User: The target is a bacterial PemK-like protein, and the binder is an antibody Fv.

Target sequence: MEVRRGELVLCEFYFSDSKQRKLRPVIVFKDNLPFDDFVGVPVSSQLHRLHEDESLLEEADLGEGGLPKRSKIMVRKTFVISKQVVVKKYGSLTAVRFQQLHQDFCRYFDCC

Starting Fv: VH: QITLKESGPTLVKPTQTLTLTCTFSGFSLSTRIIGVSWIRQPPGKALEWLASINYEDKKSYNPSLKSRLTVTKDTSKNQVVLTMTNMDPVDTATYYCARITFPGLDYWGQGTLVTVSS VL: DIQMTQSPSSLSTSVGDRVTITCRASQDIIINLAWYQQKPGKAPKLLIYDISYSNSGVASRFSGSGSGTDFTFTISSLQPEDVATYFCQQSSNNPWTFGQGTKLEIK

This is the structural model for those sequences.
Amino acid sequence: MEVRRGELVLCEFYFSDSKQRKLRPVIVFKDNLPFDDFVGVPVSSQLHRLHEDESLLEEADLGEGGLPKRSKIMVRKTFVISKQVVVKKYGSLTAVRFQQLHQDFCRYFDCC
Amino acid sequence: QITLKESGPTLVKPTQTLTLTCTFSGFSLSTRIIGVSWIRQPPGKALEWLASINYEDKKSYNPSLKSRLTVTKDTSKNQVVLTMTNMDPVDTATYYCARITFPGLDYWGQGTLVTVSS
Amino acid sequence: DIQMTQSPSSLSTSVGDRVTITCRASQDIIINLAWYQQKPGKAPKLLIYDISYSNSGVASRFSGSGSGTDFTFTISSLQPEDVATYFCQQSSNNPWTFGQGTKLEIK
């Protein structure tokens, strides 16, 4: 499935020793990597005390589509993902919210 | 308020081409991750998905009917058009258009019964 | 094509009863399972999406569960207005397919 920067997508993962799969929403942080990969930032609906790298994601933060449940973004867990594990698109962040995500990432990882 | 409405002929002769128009309001196919789908339901039978078209003009067709179906959109008129060729009495059904969003087919038109008969 | 098989095909029960309808997909559809309600002469209404999430404005007595190929739709306490036919639907693969429906009636 083709993905674009700022999209909120659902990805399927398997544990190495299990037939159990885990479905996790992911924000596309960087698209168009080699080998049909992209960089994603995971999202969770398990809202409890936010860690320093975590920020709220609310329906108003989506410019297109929607958000099934109020969630949090976890920039510390940013990773490279295959487009082949994407099973569904939920929507896309507003430009303002995506810019904020970029700033949150750089704040946590000391990009400057 | 989101609404969809199907329009077109209610009676078609075998071998003729059916053209149905879905006119909708309350959303647009130009600015959102949204699509429109055509679904039919023969009297007393299960729903059958026919075709869909999304905001990026990506078209999808039921493989069993693909050679007979064409779906197009006119974003400025808020319309999606379905064309189905070579109609047969087995194609008699209520035809619906519905909006596609991340939850699914979240808003449906009232449907239009199309009868294919000599 | 992914075949969606519902059980039972019809069901007659009393107001206040718990209703359970099952749906089996012929192959894994991951999360892409929705439930619709259709009253006679009306278009379907989306109740449940992604197996277990309620659509906006849907009563809390309607719920969904399951995973992989086996799914369940539940009405916790049947109300008179719930008399309808209920359909599952998969959106994992083209063509999108619907179950044959379960007709729900009140005794």

Which site does the Fv cover?

Expert: It sits on target strands carrying L10, R21, L23 and V87 through S92, and on the neighbouring loop from E64 to K69. Binder residues are marked HC for heavy chain or LC for light chain, and numbering runs sequentially along each chain rather than by an antibody scheme. Every structure, gain, loss and neutral effect here is a computational estimate, not a measurement.

User: Does HC R32N + HC F102L make this a better binder?

Expert: No, it is predicted to be a far worse one. In the starting design, HC F102 in CDR-H3 lies against target G65, G66, P68 and Y90 and makes a backbone hydrogen bond to K88, while HC R32 in CDR-H1 only grazes target E64. The mutant cannot be placed reliably on the target. Leucine may cover the glycine-rich loop less well than a flat ring, but the two changes cannot be judged separately. The start remains the running best.

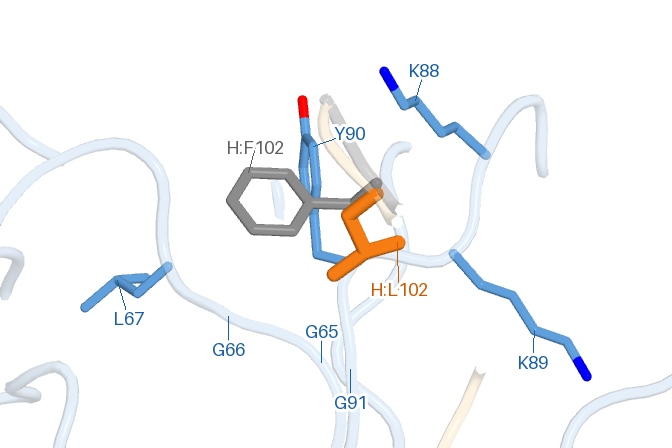
HC F102L is overlaid on the earlier pose near target G65, G66, K88 and Y90, with the old side chain gray, the new one orange and target residues blue. Each close-up shows one of several predicted models, with close polar atoms joined by dashes; the text follows the consensus of the predictions, so the two can differ.

User: Say we engineer HC I33F into the binder. Gain, loss, or no real change in binding?

Expert: A large predicted gain. Isoleucine at this CDR-H1 position touches only target G91, whereas phenylalanine also reaches E7, E64, K89 and S92. Glycine has no side chain, so the target strand probably offers room for a broad ring to settle against it. This mutant becomes the running best.

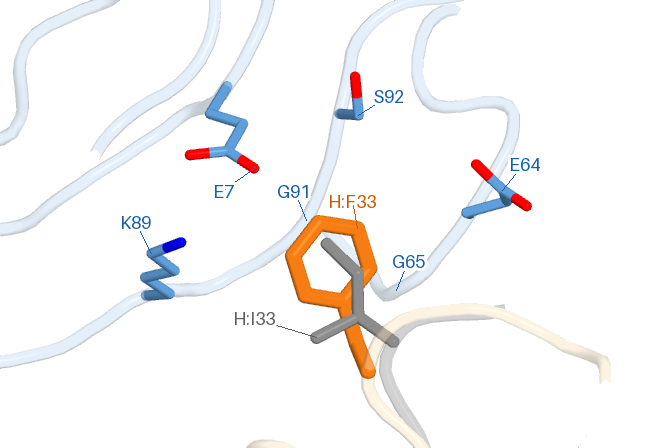
HC I33F is shown with target E7, E64, K89, G91 and S92.

User: Can LC I31F + LC N32Q be regarded as beneficial for engaging the target?

Expert: No, the pair is predicted to be strongly detrimental. Beforehand, LC I31 in CDR-L1 rests on hydrophobic target L10 and L23, and LC N32 brushes target K88. Afterwards, no dependable pose emerges. Both side chains grow, so crowding is plausible, though either could be responsible. Neither is kept.

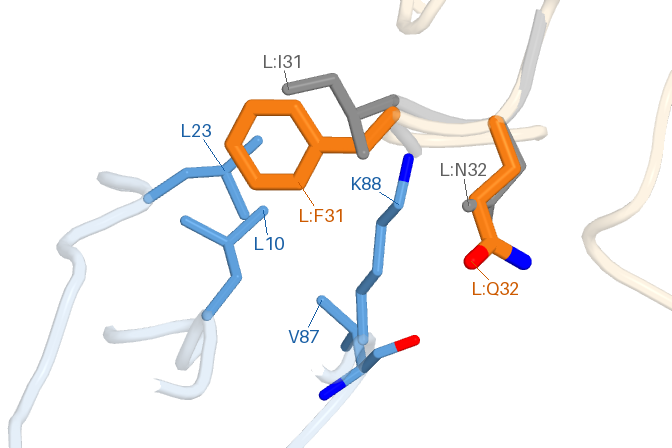
LC I31F + LC N32Q is overlaid on the earlier pose beside target L10, L23, V87 and K88.

User: Does HC R32S improve the binder?

Expert: No, predicted binding is worse. In the running best, HC R32 forms salt bridges with target E7 and E64, despite lying near the positive target R4. Serine still touches E64 and hydrogen bonds to it, and HC F33 adds a contact with target G65. These apparently do not make up for the lost charge pairing, so arginine stays.

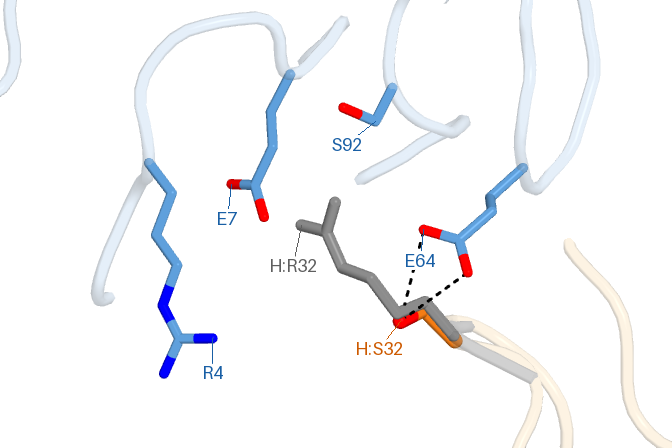
HC R32S is shown with target R4, E7, E64 and S92.

User: Suppose we introduce HC F33L. Gain, loss, or no real change?

Expert: A predicted loss. Leucine holds on to target K89 and G91 but gives up E7, E64 and S92. Hydrophobicity alone seems insufficient here without the breadth of a ring, and the running best keeps phenylalanine.

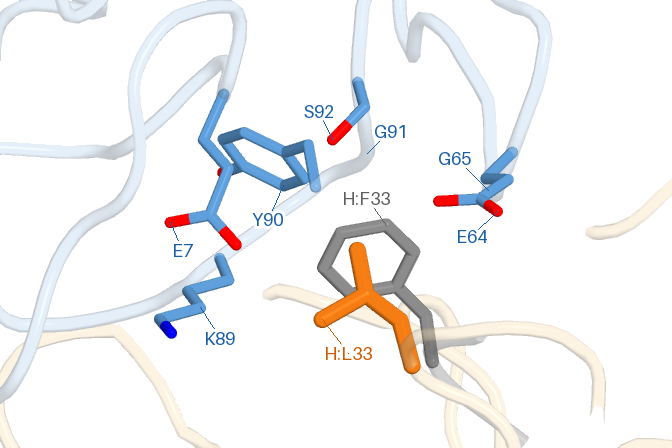
HC F33L appears among target E7, E64, K89, G91 and S92.

User: Can LC S54L + LC S92R be considered beneficial?

Expert: Yes, it is beneficial in the predictions. Neither serine has a lasting contact with the target, and LC L54 in CDR-L2 makes none either. LC R92 in CDR-L3, however, leans on target V87 and hydrogen bonds to its backbone, while LC I30 recovers a V87 contact seen in the starting design. Arginine's long reach is the likelier explanation, although this pair does not isolate it. Both changes enter the running best.

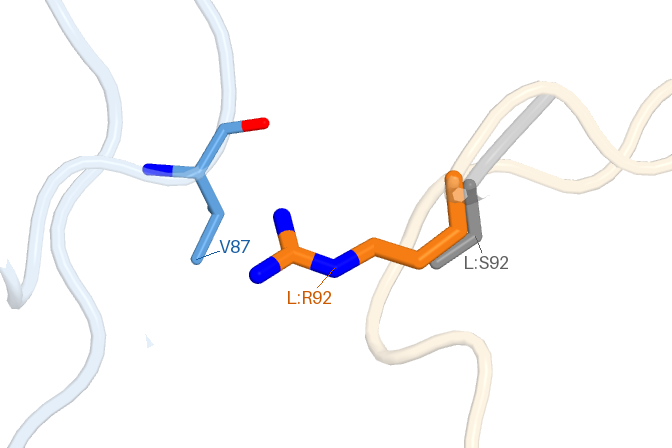
LC S92R is shown beside target V87.

User: Does HC P103N make it a better binder?

Expert: No, a much worse one by prediction. HC P103 in CDR-H3 only skims target K88, and asparagine has no persistent target contact. The contacts do not explain so large a drop. Proline stays.

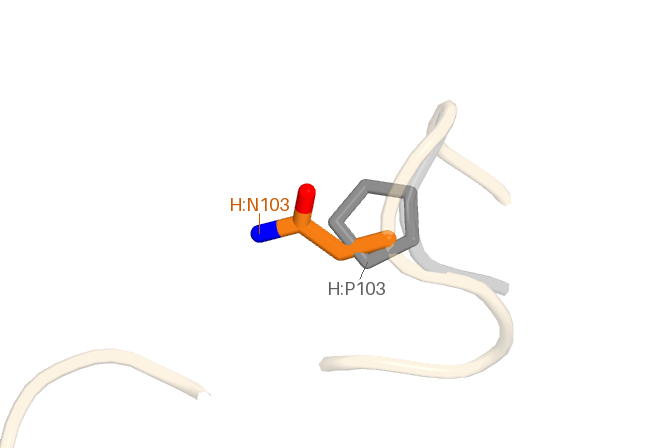
HC P103N is shown with no target residue close enough to draw.

User: Say we build in HC E56T + LC Y49D. Gain, loss, or no real change?

Expert: A large computed loss. HC E56 in CDR-H2 forms a salt bridge with target R4, which threonine abandons. Framework residue LC Y49 lightly touches target P68 and K88, and aspartate there gains a salt bridge to K88. Meanwhile, HC F102 loses its target G65 contact and its backbone hydrogen bond to K88, and LC R92 stops resting against target V87. The new charge pair apparently cannot offset these losses, and neither change is carried forward.

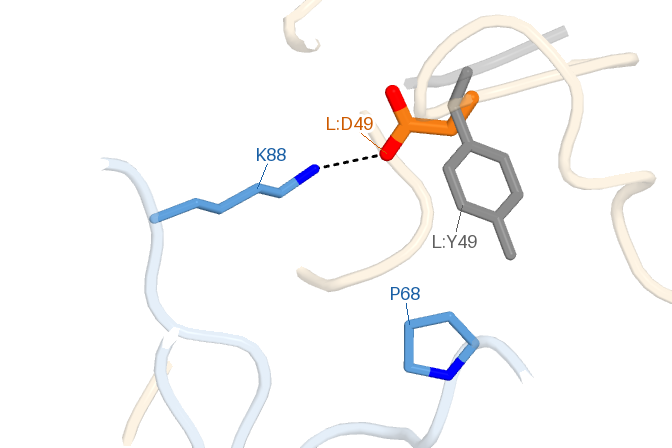
LC Y49D is shown with target P68 and K88.

User: Is HC F102Y + LC Y53L beneficial for engaging the target?

Expert: Yes, it is predicted to be. HC Y102 preserves the ring's contacts with target G65, G66, P68 and Y90, along with the backbone hydrogen bond to K88. In CDR-L2, LC Y53 rests on target P68, whereas leucine only grazes P68 and K69. No new interaction clearly accounts for the gain, and neither change can take sole credit. Both join the running best.

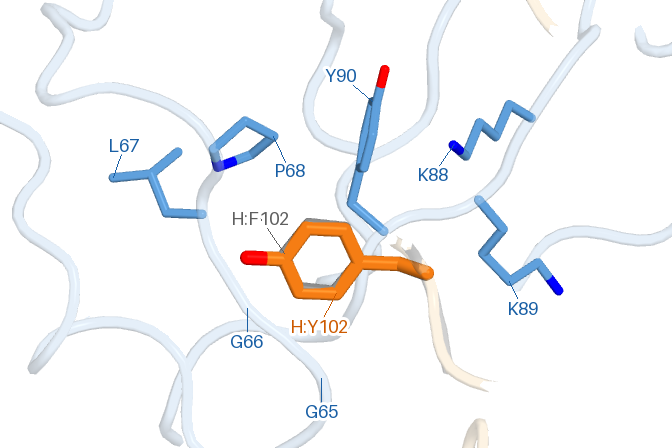
HC F102Y is shown with target G65, G66, P68, K88 and Y90.

User: Does HC Y102V + LC D50Y give a better binder?

Expert: No, the prediction is a far worse one. In the running best, LC D50 in CDR-L2 sits against target K88, forms a salt bridge with it and hydrogen bonds to target Y90. Tyrosine replaces that charge with bulk, while valine removes the HC Y102 ring from the target loop. The mutant has no trustworthy pose, and either change could be the cause. Both are dropped.

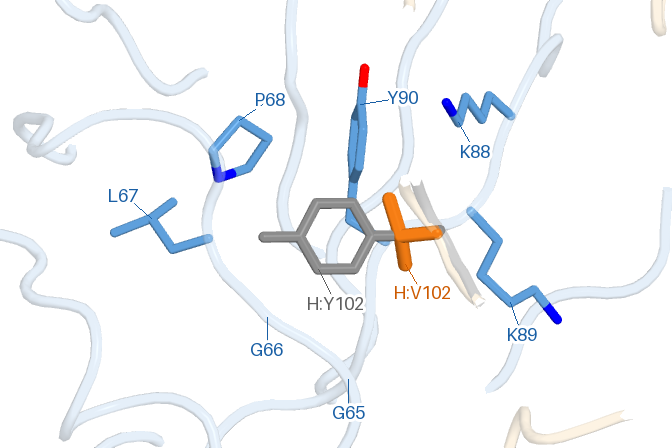
HC Y102V is overlaid on the earlier pose near target G65, G66, P68, K88 and Y90.

User: Say we engineer in HC R32W. Gain, loss, or no real change?

Expert: A large predicted loss. Tryptophan lies against target E7, E64 and G91 but cannot form arginine's salt bridges, and HC F33 loses contact with those very residues. The bulky ring seems to compete with its neighbour for the same surface. The running best is unchanged.

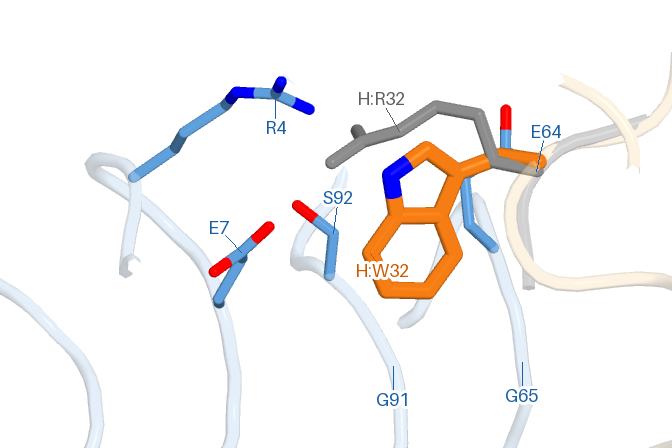
HC R32W appears with target R4, E7, E64 and G91.

User: Can LC R92M be regarded as beneficial?

Expert: No, it is computed to be detrimental. Methionine loses both the contact with target V87 and the hydrogen bond to its backbone. It is long, but its side chain has no hydrogen bond donor, which suggests that arginine's polar tip matters. LC R92 is retained.

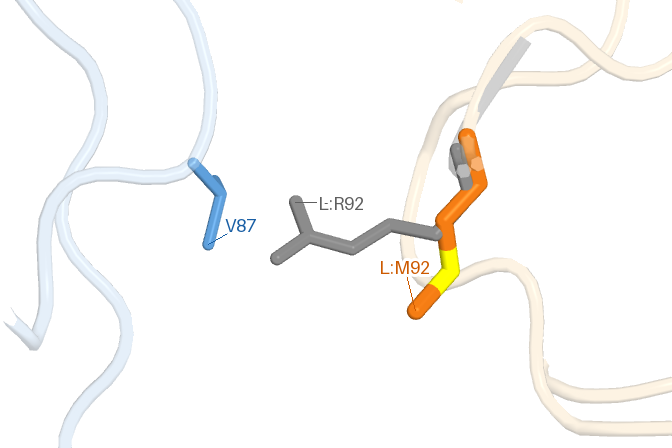
LC R92M is shown beside target V87.

User: Does HC F33H make this a better binder?

Expert: No, predicted binding is about the same. Histidine keeps the contacts with target E7, E64, K89 and G91 and hydrogen bonds to S92. HC R32 trades its salt bridge with target E7 for a hydrogen bond to S92, and LC N32 gains one to the backbone of target V87. A polar aromatic ring apparently serves too, though the running best keeps phenylalanine.

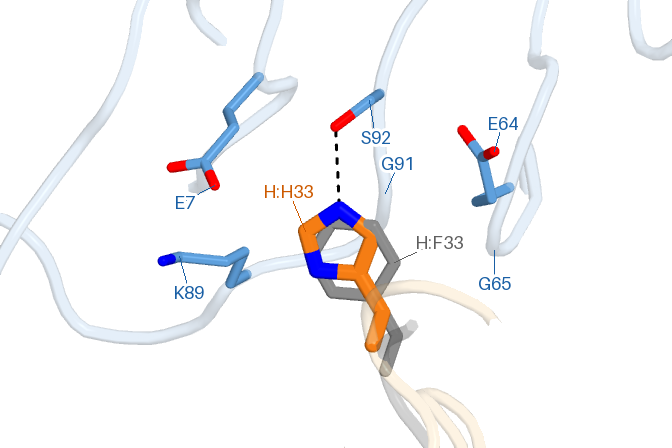
HC F33H is shown with target E7, E64, K89, G91 and S92.

User: Suppose we put in LC I30Y. Gain, loss, or no real change?

Expert: A large modelled loss. LC I30 in CDR-L1 nestles against target R21, L23 and V87. Tyrosine keeps V87 and reaches target E12 but leaves R21 and L23. LC R92 also loses its hold on V87, and HC F33 its contact with target K89. The larger side chain may nudge the whole Fv out of position, and isoleucine stays.

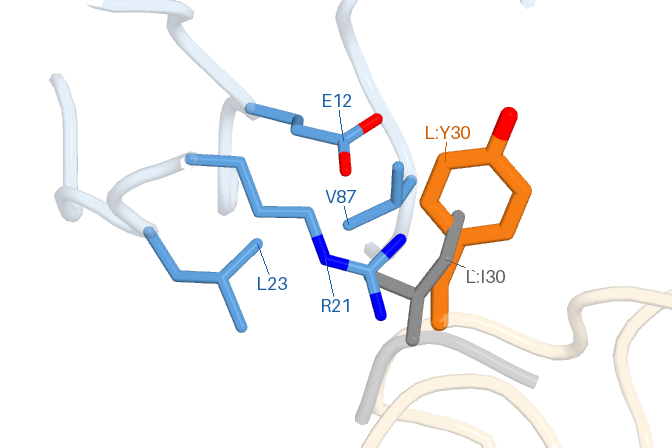
LC I30Y appears among target E12, R21, L23 and V87.

User: Can HC Y102F + HC P103R be considered beneficial?

Expert: No, it is predicted to be inconsequential. Phenylalanine makes the same target contacts as tyrosine, and neither proline nor arginine at HC 103 steadily touches the target. Unless the changes offset each other, neither the hydroxyl nor the proline appears essential. The running best stands.

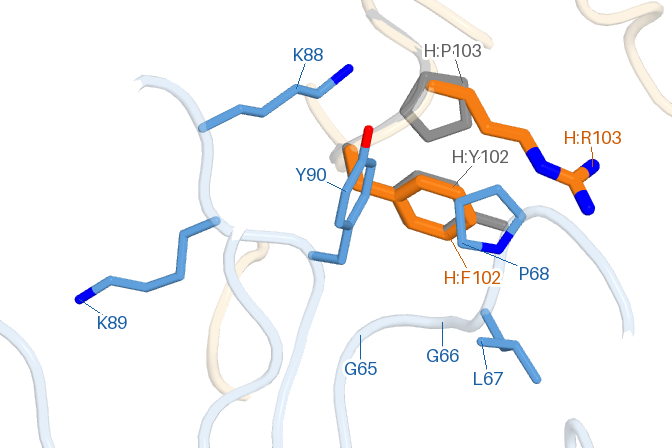
HC Y102F + HC P103R is shown with target G65, G66, P68, K88 and Y90.

User: Which design comes out best overall?

Expert: The one carrying HC I33F + HC F102Y + LC Y53L + LC S54L + LC S92R. It is predicted to bind far better than the start, with a confidently modelled interface.

Its sequence: VH: QITLKESGPTLVKPTQTLTLTCTFSGFSLSTRFIGVSWIRQPPGKALEWLASINYEDKKSYNPSLKSRLTVTKDTSKNQVVLTMTNMDPVDTATYYCARITYPGLDYWGQGTLVTVSS VL: DIQMTQSPSSLSTSVGDRVTITCRASQDIIINLAWYQQKPGKAPKLLIYDISLLNSGVASRFSGSGSGTDFTFTISSLQPEDVATYFCQQSRNNPWTFGQGTKLEIK

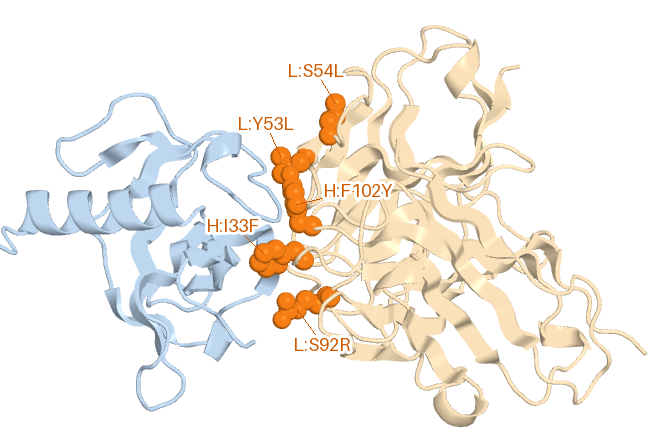
The whole final complex shows the target in pale blue and the binder in pale orange, with side chains that differ from the start as orange spheres.

User: What does this target want from a binder?

Expert: On the heavy chain, the predictions favor aromatic rings over the target's glycines: phenylalanine or histidine at HC 33 against G91, and tyrosine or phenylalanine at HC 102 against G65, G66 and nearby P68 and Y90. They also favor arginine at HC 32, beside the acidic target E7 and E64.

On the light chain, they favor arginine at LC 92, reaching the backbone of target V87, and isoleucine at LC 30, against target R21, L23 and V87. The best design also retains LC I31 on target L10 and L23, and LC D50 paired with target K88, though each is only varied alongside another change. LC D28 forms a salt bridge with target R21 but is never varied.

The predictions disfavor aliphatic side chains at HC 33, serine or tryptophan at HC 32, asparagine at HC 103, tyrosine at LC 30 and methionine at LC 92. Less certainly, since the evidence comes from paired changes, they argue against removing the ring at HC 102, enlarging LC 31 and LC 32, or rearranging the acidic residues facing target R4 and K88.